Interviewer: The target is a superfamily II DNA helicase from Mycobacteriales, possibly just one domain of it: MAEVFVIDRILTKPGQTRRFVDRYLAEYAPGARERGMTLQNVLVSPPIWFDDQSNTVTITWSLPSPLAWWQMTWQGRPDATVGQWWSAIDELVVERTRSVAAAAHDVDALCGEATDV

The starting antibody Fv, numbered sequentially along each chain, is: VH: EVQLVESGGGLVQPGGSLRLSCAASGFDISDKYIHWVRQAPGKGLEWVAKIEPDKNKKYYADSVKGRFTISADTSKNTAYLQMNSLRAEDTAVYYCSRMRITLLGIYFAYWGQGTLVTVSS VL: DIQMTQSPSSLSASVGDRVTITCRASQDINNELAWYQQKPGKAPKLLIYSASRLQSGVPSRFSGSRSGTDFTLTISSLQPEDFATYYCQQYYSYGPFTFGQGTKVEIK

Predicted complex (target, then binder):
Amino acid sequence: MAEVFVIDRILTKPGQTRRFVDRYLAEYAPGARERGMTLQNVLVSPPIWFDDQSNTVTITWSLPSPLAWWQMTWQGRPDATVGQWWSAIDELVVERTRSVAAAAHDVDALCGEATDV
Amino acid sequence: EVQLVESGGGLVQPGGSLRLSCAASGFDISDKYIHWVRQAPGKGLEWVAKIEPDKNKKYYADSVKGRFTISADTSKNTAYLQMNSLRAEDTAVYYCSRMRITLLGIYFAYWGQGTLVTVSS
Amino acid sequence: DIQMTQSPSSLSASVGDRVTITCRASQDINNELAWYQQKPGKAPKLLIYSASRLQSGVPSRFSGSRSGTDFTLTISSLQPEDFATYYCQQYYSYGPFTFGQGTKVEIK
């Protein structure tokens, strides 16, 4: 089964990037690992802890299959503490998105009707 | 070729028990979700239960919780539905089904022929 | 639990008619909805997944759409083989997966 990636892109409020990253790793990441995600990287752009400017933080997680992605998703949706965490962290965030991705060569296998079983 | 074959249906009195079997071929049930879906005569589809055989996790609809038990024997490639304390409203054709899982969606792609359970005094 | 309310419960139509069936979810389910066709004495057959994506081998006269929590299955020009019962099903939540009560399409 083809690997699936979950990518969080976070535009932080001015001066808040280090605080965001610290809280994400301490508070969000443990639950994300329990739901089956493996942390691949945490990137800060530009690579400076500004006091008075914003950064973009890009966090990439992986899952080994579409089934693992659905299992992770179904565990997270009924868990009110996940939604509460995101609502709380928004005090540090200008905007955020989450996307699902795969290697380009895996796309047919992941999304085609003949590929799952 | 993927096939699912249900068996074990029949006539039973209220309060009685039956055990349904779902024999799978063309795939290994150990890494698949196996579901039971029922359809009362002239009525719609109702999801009943599912099992994740690898994790031995079982889920039930509220209407059958405490009365029905889903199980799997991966060595026989067979799933089971033990139905206890049967009621007239459990009368239905019982299908076993396997989902196809893609990143775009999950759906019941494979169905058996169904087995009829009639609960009548 | 997520309830799926289908309407109408039945309809009569002639070959060539445009037929529209709706399904309303009791909460937001994104686009995580499938449509099935079931003919008498047979197991259901998948038509549409992800609210609007046509399953391979299904005729292009079938289409699906979403507006908020309202989902629509449309048959643009009804054919004799389309007389069946149609079900929607949500896969947003595991506990439990739920179906609409069905819409029977009959020949006028």

Designer: All structures and binding effects here are computed rather than measured, and they may be mistaken.

Interviewer: The first design is heavy K55->I + heavy Y107->F + light S56->Q. K55 grazes target Q71, S56 grazes target E113, and Y107 has no steady contact. What happens?

Designer: Predicted binding is essentially unchanged, so the starting antibody remains the working design. Light Q56 brushes target A114, while heavy I55 and F107 hold nothing. These positions seem peripheral, and a new salt bridge from heavy R98 to target D116 brings no evident gain.

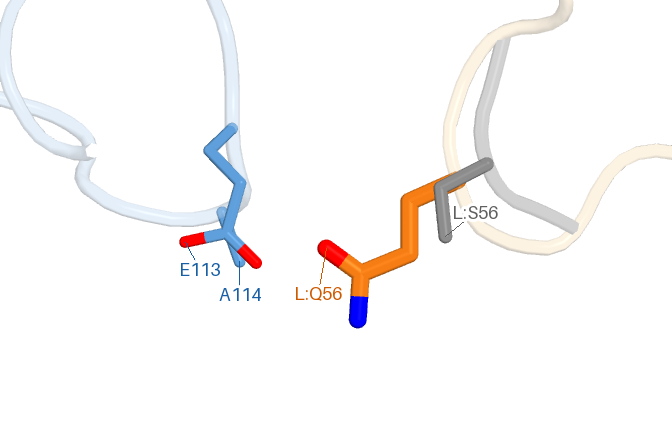
Light S56->Q is shown near target E113 and A114, with the old side chain gray, the new one orange and target residues blue. Here and below, any dashes link polar atoms that lie close in one sampled model; only those that persist from model to model count as bonds in the text.

Interviewer: What about heavy I106->F + light Y92->F? I106 rests against target W70 and W74. Y92 lies against target R77 and makes backbone hydrogen bonds to W74 and R77.

Designer: The pair is predicted to be tolerated, without benefit, and is not kept. Heavy F106 adds target L67 to its contacts. Light F92 does everything the tyrosine does, so the hydroxyl looks dispensable.

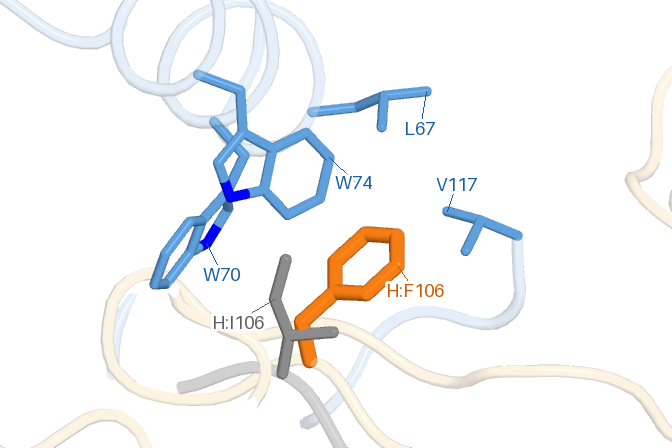
Heavy I106->F is shown with target L67, W70, W74 and V117.

Interviewer: Next is heavy L104->M + heavy Y107->N. L104 touches target C111, and Y107 is free of the target.

Designer: Predicted binding stays about level, as does the working design. Methionine, another greasy side chain, keeps the C111 contact, and N107 finds no partner. The bridge from heavy R98 to target D116 appears again.

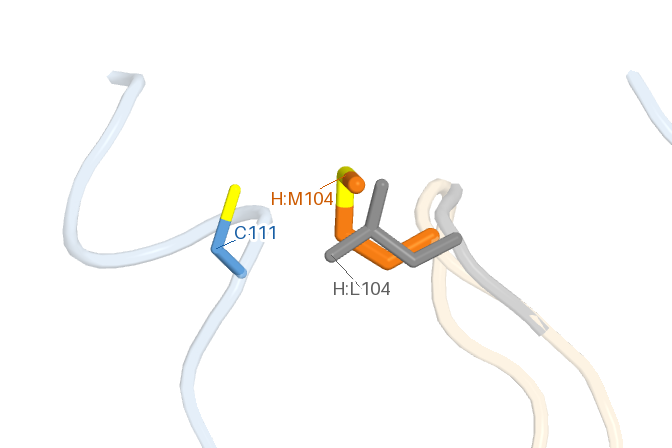
Heavy L104->M is shown beside target C111.

Interviewer: And heavy Y107->D + light E32->P + light S56->T? Of the old residues, E32 is the most engaged, leaning on target W70 and forming a salt bridge with R77. S56 only skims target E113.

Designer: This is expected to hurt, and is dropped. Light P32 still meets W70 but has no charge to pair with R77. That loss plausibly outweighs a new hydrogen bond from light T56 to E113, though the other replacements may contribute. Heavy D107 makes no steady contact.

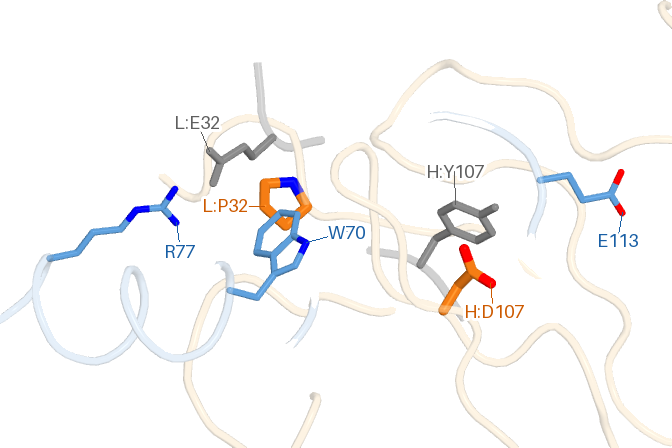
Light E32->P and heavy Y107->D are shown with target W70, R77 and E113.

Interviewer: How does heavy Y33->I + heavy I106->V fare? Y33 touches target L67 and hydrogen-bonds to Q71, while I106 sits against target W70 and W74.

Designer: Predicted binding is improved, and this becomes the working design. V106 keeps both tryptophans, and I33 gives up the tyrosine's contacts, just grazing target V117. The pose shifts: heavy L104 leaves target C111, while heavy R98 lies against D116 and hydrogen-bonds to the backbone of D116 and V117. The smaller side chains may let the antibody settle against the target's C-terminal tail, but neither can be credited alone.

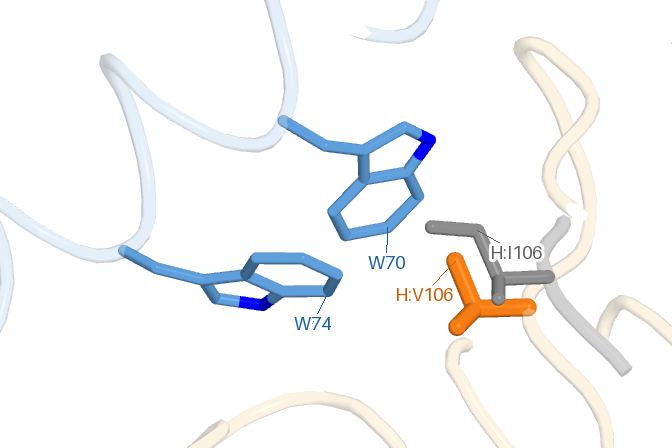
Heavy I106->V is shown with target W70 and W74.

Interviewer: Now take light E32->D + light S93->N + light F97->I. E32 holds target W70 and R77, S93 has no steady partner, and F97 touches target W74.

Designer: The calculation favors this set, and it joins the working design. D32 preserves the W70 contact and the R77 salt bridge, N93 brushes W74 and R77, and I97 lets go of W74. Heavy I33 now nestles against target V117, and heavy L103 against target V100. A subtly better fit may be responsible, though the contacts don't single out a replacement.

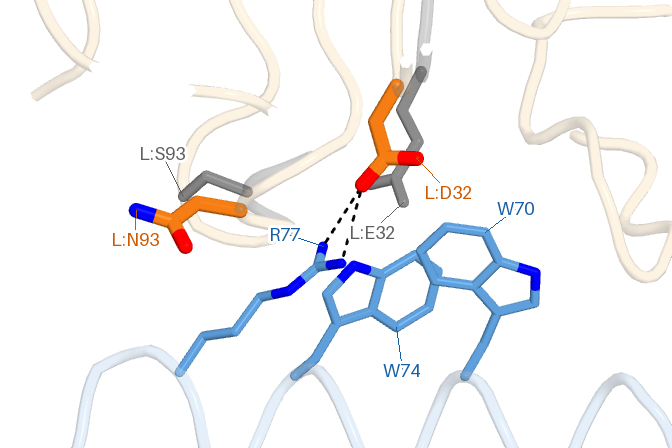
Light E32->D and S93->N are shown with target W70, W74 and R77.

Interviewer: What of heavy I101->V + heavy T102->I, in CDR-H3? I101 touches target L67, W70, W74 and V117, and pairs its backbone with that of T115. T102 touches target A114 and makes a backbone hydrogen bond to W70.

Designer: They are predicted to be severely damaging, and are discarded. V101 no longer reaches W74, while I102 retains the threonine's contacts. Heavy I33 loses target V117, and heavy L103 loses target V100. Shortening a side chain that links the tryptophans to the tail may loosen the site, although burying a greasier residue at 102 could also cost something.

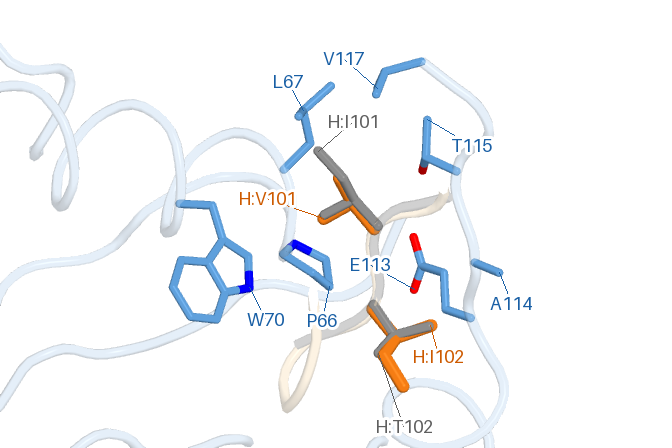
Heavy I101->V and T102->I are shown with target P66, L67, W70, A114, T115 and V117.

Interviewer: Then there is heavy K32->E + heavy T102->R. K32 lies against target V117, and T102 contacts target W70 and A114.

Designer: This is expected to reduce affinity, so the working design stands. E32 loses V117. R102 keeps the W70 bond but trades A114 for a hydrogen bond to the target's G112 backbone. The pose moves, separating heavy R98 from D116 and heavy I33 from V117. The acidic tail may repel glutamate, or arginine may be too bulky.

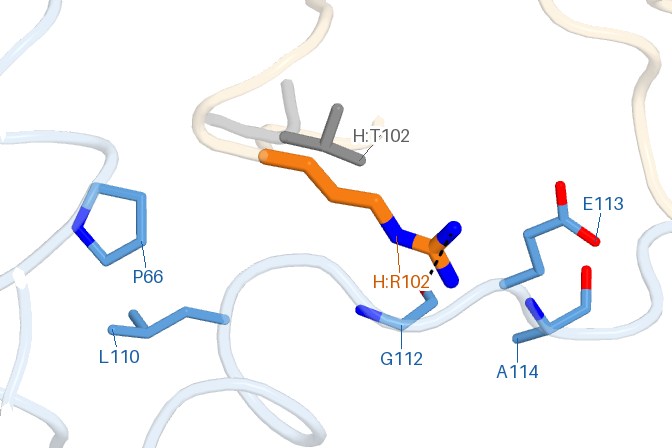
Heavy T102->R is shown with target P66, L110, G112, E113 and A114.

Interviewer: What follows from light D32->K + light Y94->D? D32 touches target W70 and pairs with R77, and Y94 rests on target W74.

Designer: Predicted binding is reduced, and both are left behind. K32 and D94 still touch their tryptophans, but the salt bridge is gone, and heavy I33, R98 and M99 lose contacts with target V117. Lysine probably repels R77, and aspartate is a poor substitute for a ring beside W74.

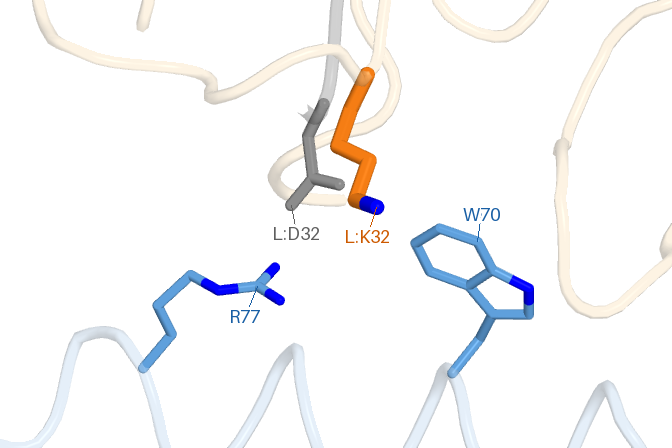
Light D32->K is shown with target W70 and R77.

Interviewer: Suppose the design is heavy Y110->A + light D32->K. Y110 lies against target D116 and hydrogen-bonds to it, while D32 has its W70 and R77 contacts.

Designer: The calculation strongly disfavors it, and it is set aside. A110 has no partner, and K32 keeps only W70. The pose shifts, with heavy R98 leaving D116 and heavy I33 moving from target V117 to L67 and W74. Losing polar anchors on both chains probably explains the size of the drop.

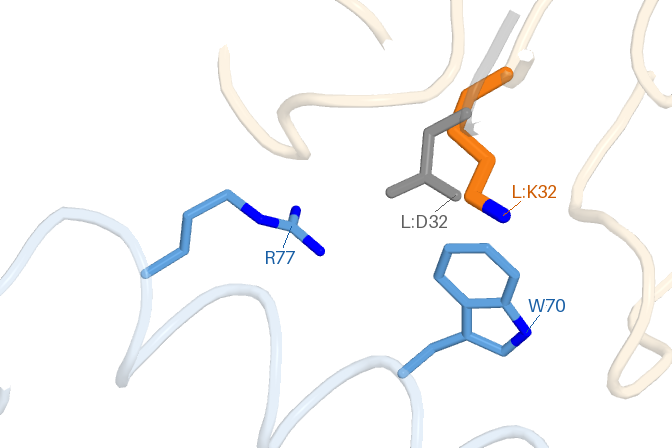
Light D32->K is shown beside target W70 and R77.

Interviewer: Consider heavy L103->Y + heavy L104->T. L103 sits among target V4, P66, W69, V100 and L110, with a backbone hydrogen bond to W70. L104 only skims W70.

Designer: These are expected to hurt, and neither is adopted. Y103 loses V4, P66 and the W70 bond, and pairs its backbone with that of target L110. T104 meets target C111, while heavy M99, R100 and I101 each lose a contact. A hydroxyl may sit badly in this greasy pocket and displace the loop.

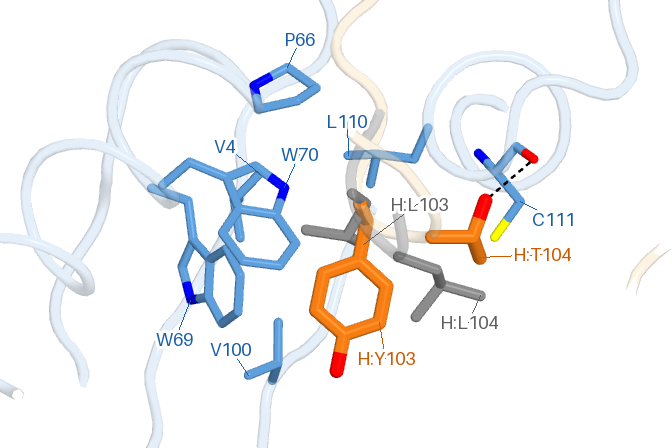
Heavy L103->Y and L104->T are shown with target V4, P66, W69, W70, V100, L110 and C111.

Interviewer: How about heavy L103->E + heavy L104->P + light Y94->G? L103 occupies that pocket, L104 grazes target W70, and Y94 touches target W74.

Designer: Predicted binding is sharply reduced, and the design goes no further. The antibody cannot be placed reliably, so its new contacts are unknown. A buried charge, a loop constrained by proline and a missing aromatic ring are all plausible causes.

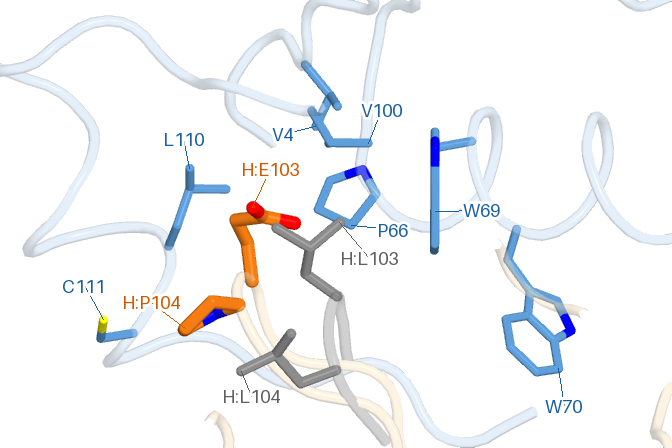
Heavy L103->E and L104->P are shown with target V4, P66, W69, W70, V100, L110 and C111.

Interviewer: And heavy L103->F + light G95->P? L103 has the same pocket contacts, and G95 makes no steady contact.

Designer: This is predicted to be advantageous, and it becomes the working design. F103 gives up target V4 but keeps P66, W69, V100, L110 and the W70 bond. Light Y92 loses its bond to W74, and P95 stays off the target. A nonpolar ring may fill the pocket better, while proline may steady CDR-L3. Their contributions can't be separated.

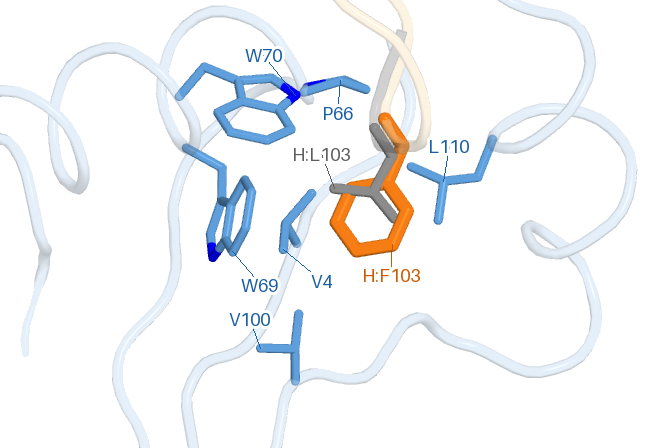
Heavy L103->F is shown with target V4, P66, W69, W70, V100 and L110.

Interviewer: What comes of heavy Y110->R + light Y91->I + light Y92->N? Y110 holds target D116. Y91 touches target W70 and makes a backbone hydrogen bond to W74, and Y92 both touches and bonds to target R77.

Designer: They are expected to reduce affinity greatly, and are not retained. Despite its charge, R110 fails to engage D116. I91 and N92 keep the old contacts, with I91 also lying against W74, but heavy I33, I101 and F103 each lose one. The tyrosines' shapes may support the fit in ways the substitutes cannot.

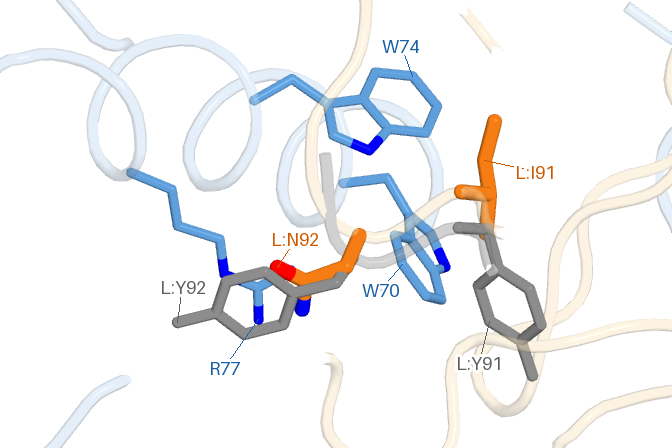
Light Y91->I and Y92->N are shown with target W70, W74 and R77.

Interviewer: Take heavy F103->Y + heavy Y110->S. F103 fills the pocket beside target P66 and W69, and Y110 bonds to target D116.

Designer: The calculation disfavors this pair, leaving the working design as it is. Y103 again lacks P66 and the W70 bond, pairing with the target's L110 backbone instead. S110 has a hydroxyl but is apparently too short to reach D116, and heavy R98 loses its bond to target V117. Either replacement could be costly.

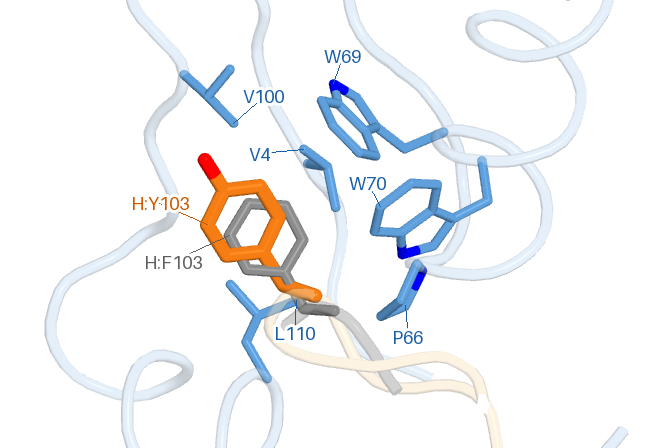
Heavy F103->Y is shown with target V4, P66, W69, W70, V100 and L110.

Interviewer: What about heavy I101->L + light Y91->M? I101 spans target L67, W70, W74, T115 and V117, while Y91 touches W70 and bonds to W74.

Designer: These are expected to hurt badly, and are dropped. L101 gains target P66 but loses W74, as valine does. M91 keeps the backbone bond but loses W70. Both remain hydrophobic, which suggests that the tryptophans need a particular shape beside them.

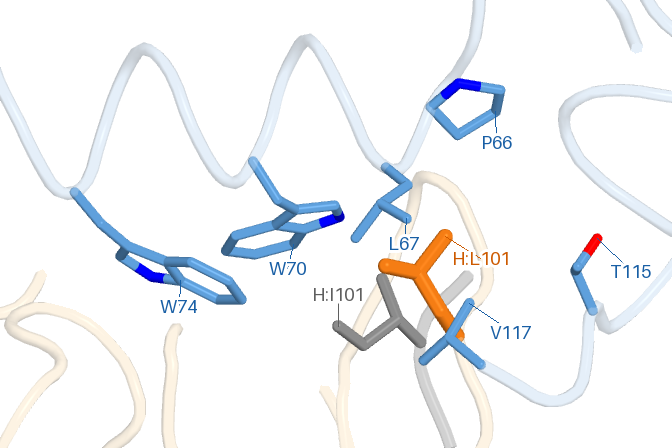
Heavy I101->L is shown with target P66, L67, W70, W74, T115 and V117.

Interviewer: And heavy Y110->L + light Y92->P? Y110 engages target D116, and Y92 engages target R77.

Designer: The combination is predicted to be highly damaging, and is not kept. Heavy L110 has no steady partner, and light P92 abandons R77, merely brushing W74. The pose shifts, pulling heavy K32, I33 and R98 off the tail. Leucine cannot supply tyrosine's hydrogen bond, and proline may distort the backbone that holds R77.

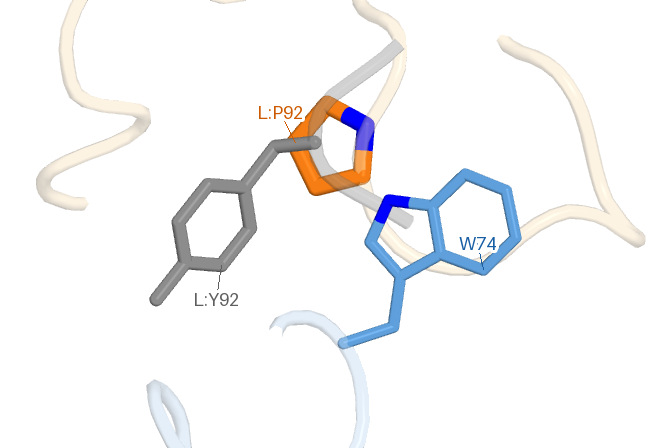
Light Y92->P is shown near target W74, with the old binder laid onto the new pose.

Interviewer: Which design comes out best overall?

Designer: It carries heavy Y33->I + heavy I106->V + heavy L103->F + light E32->D + light S93->N + light G95->P + light F97->I. Its predicted binding is far better than the starting antibody's, and its interface is modelled with confidence.

Its sequence is: VH: EVQLVESGGGLVQPGGSLRLSCAASGFDISDKIIHWVRQAPGKGLEWVAKIEPDKNKKYYADSVKGRFTISADTSKNTAYLQMNSLRAEDTAVYYCSRMRITFLGVYFAYWGQGTLVTVSS VL: DIQMTQSPSSLSASVGDRVTITCRASQDINNDLAWYQQKPGKAPKLLIYSASRLQSGVPSRFSGSRSGTDFTLTISSLQPEDFATYYCQQYYNYPPITFGQGTKVEIK

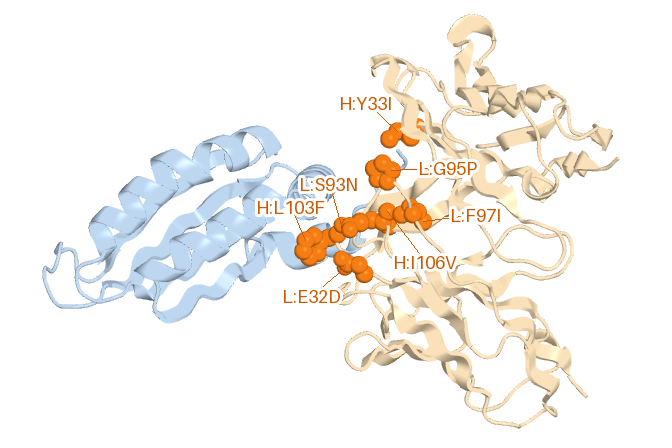
The whole final complex is shown with the target pale blue, the binder pale orange and side chains that differ from the start as orange spheres.

Interviewer: So what does this target want from a binder?

Designer: The predictions favor hydrophobic shape matching around its helical W69, W70 and W74, with polar anchors on either side. Heavy 103 suits a nonpolar side chain, with phenylalanine in the best design. Heavy I101 links the tryptophans to the tail, with small T102 and V106 nearby, and light Y91 and Y94 add aromatic contacts.

Target R77 favors an acid at light 32 and an aromatic residue at light 92. The tail, from A114 to V117, is held by heavy R98, R100 and Y110 at D116, backbone pairing from heavy M99 and I101, and heavy K32 and I33 against V117.

The calculations argue against polar or charged groups at heavy 103, reshaping heavy I101, enlarging heavy T102, removing the acid at light 32, and replacing heavy Y110 or light Y91. Because replacements come in groups, each of these preferences is an inference.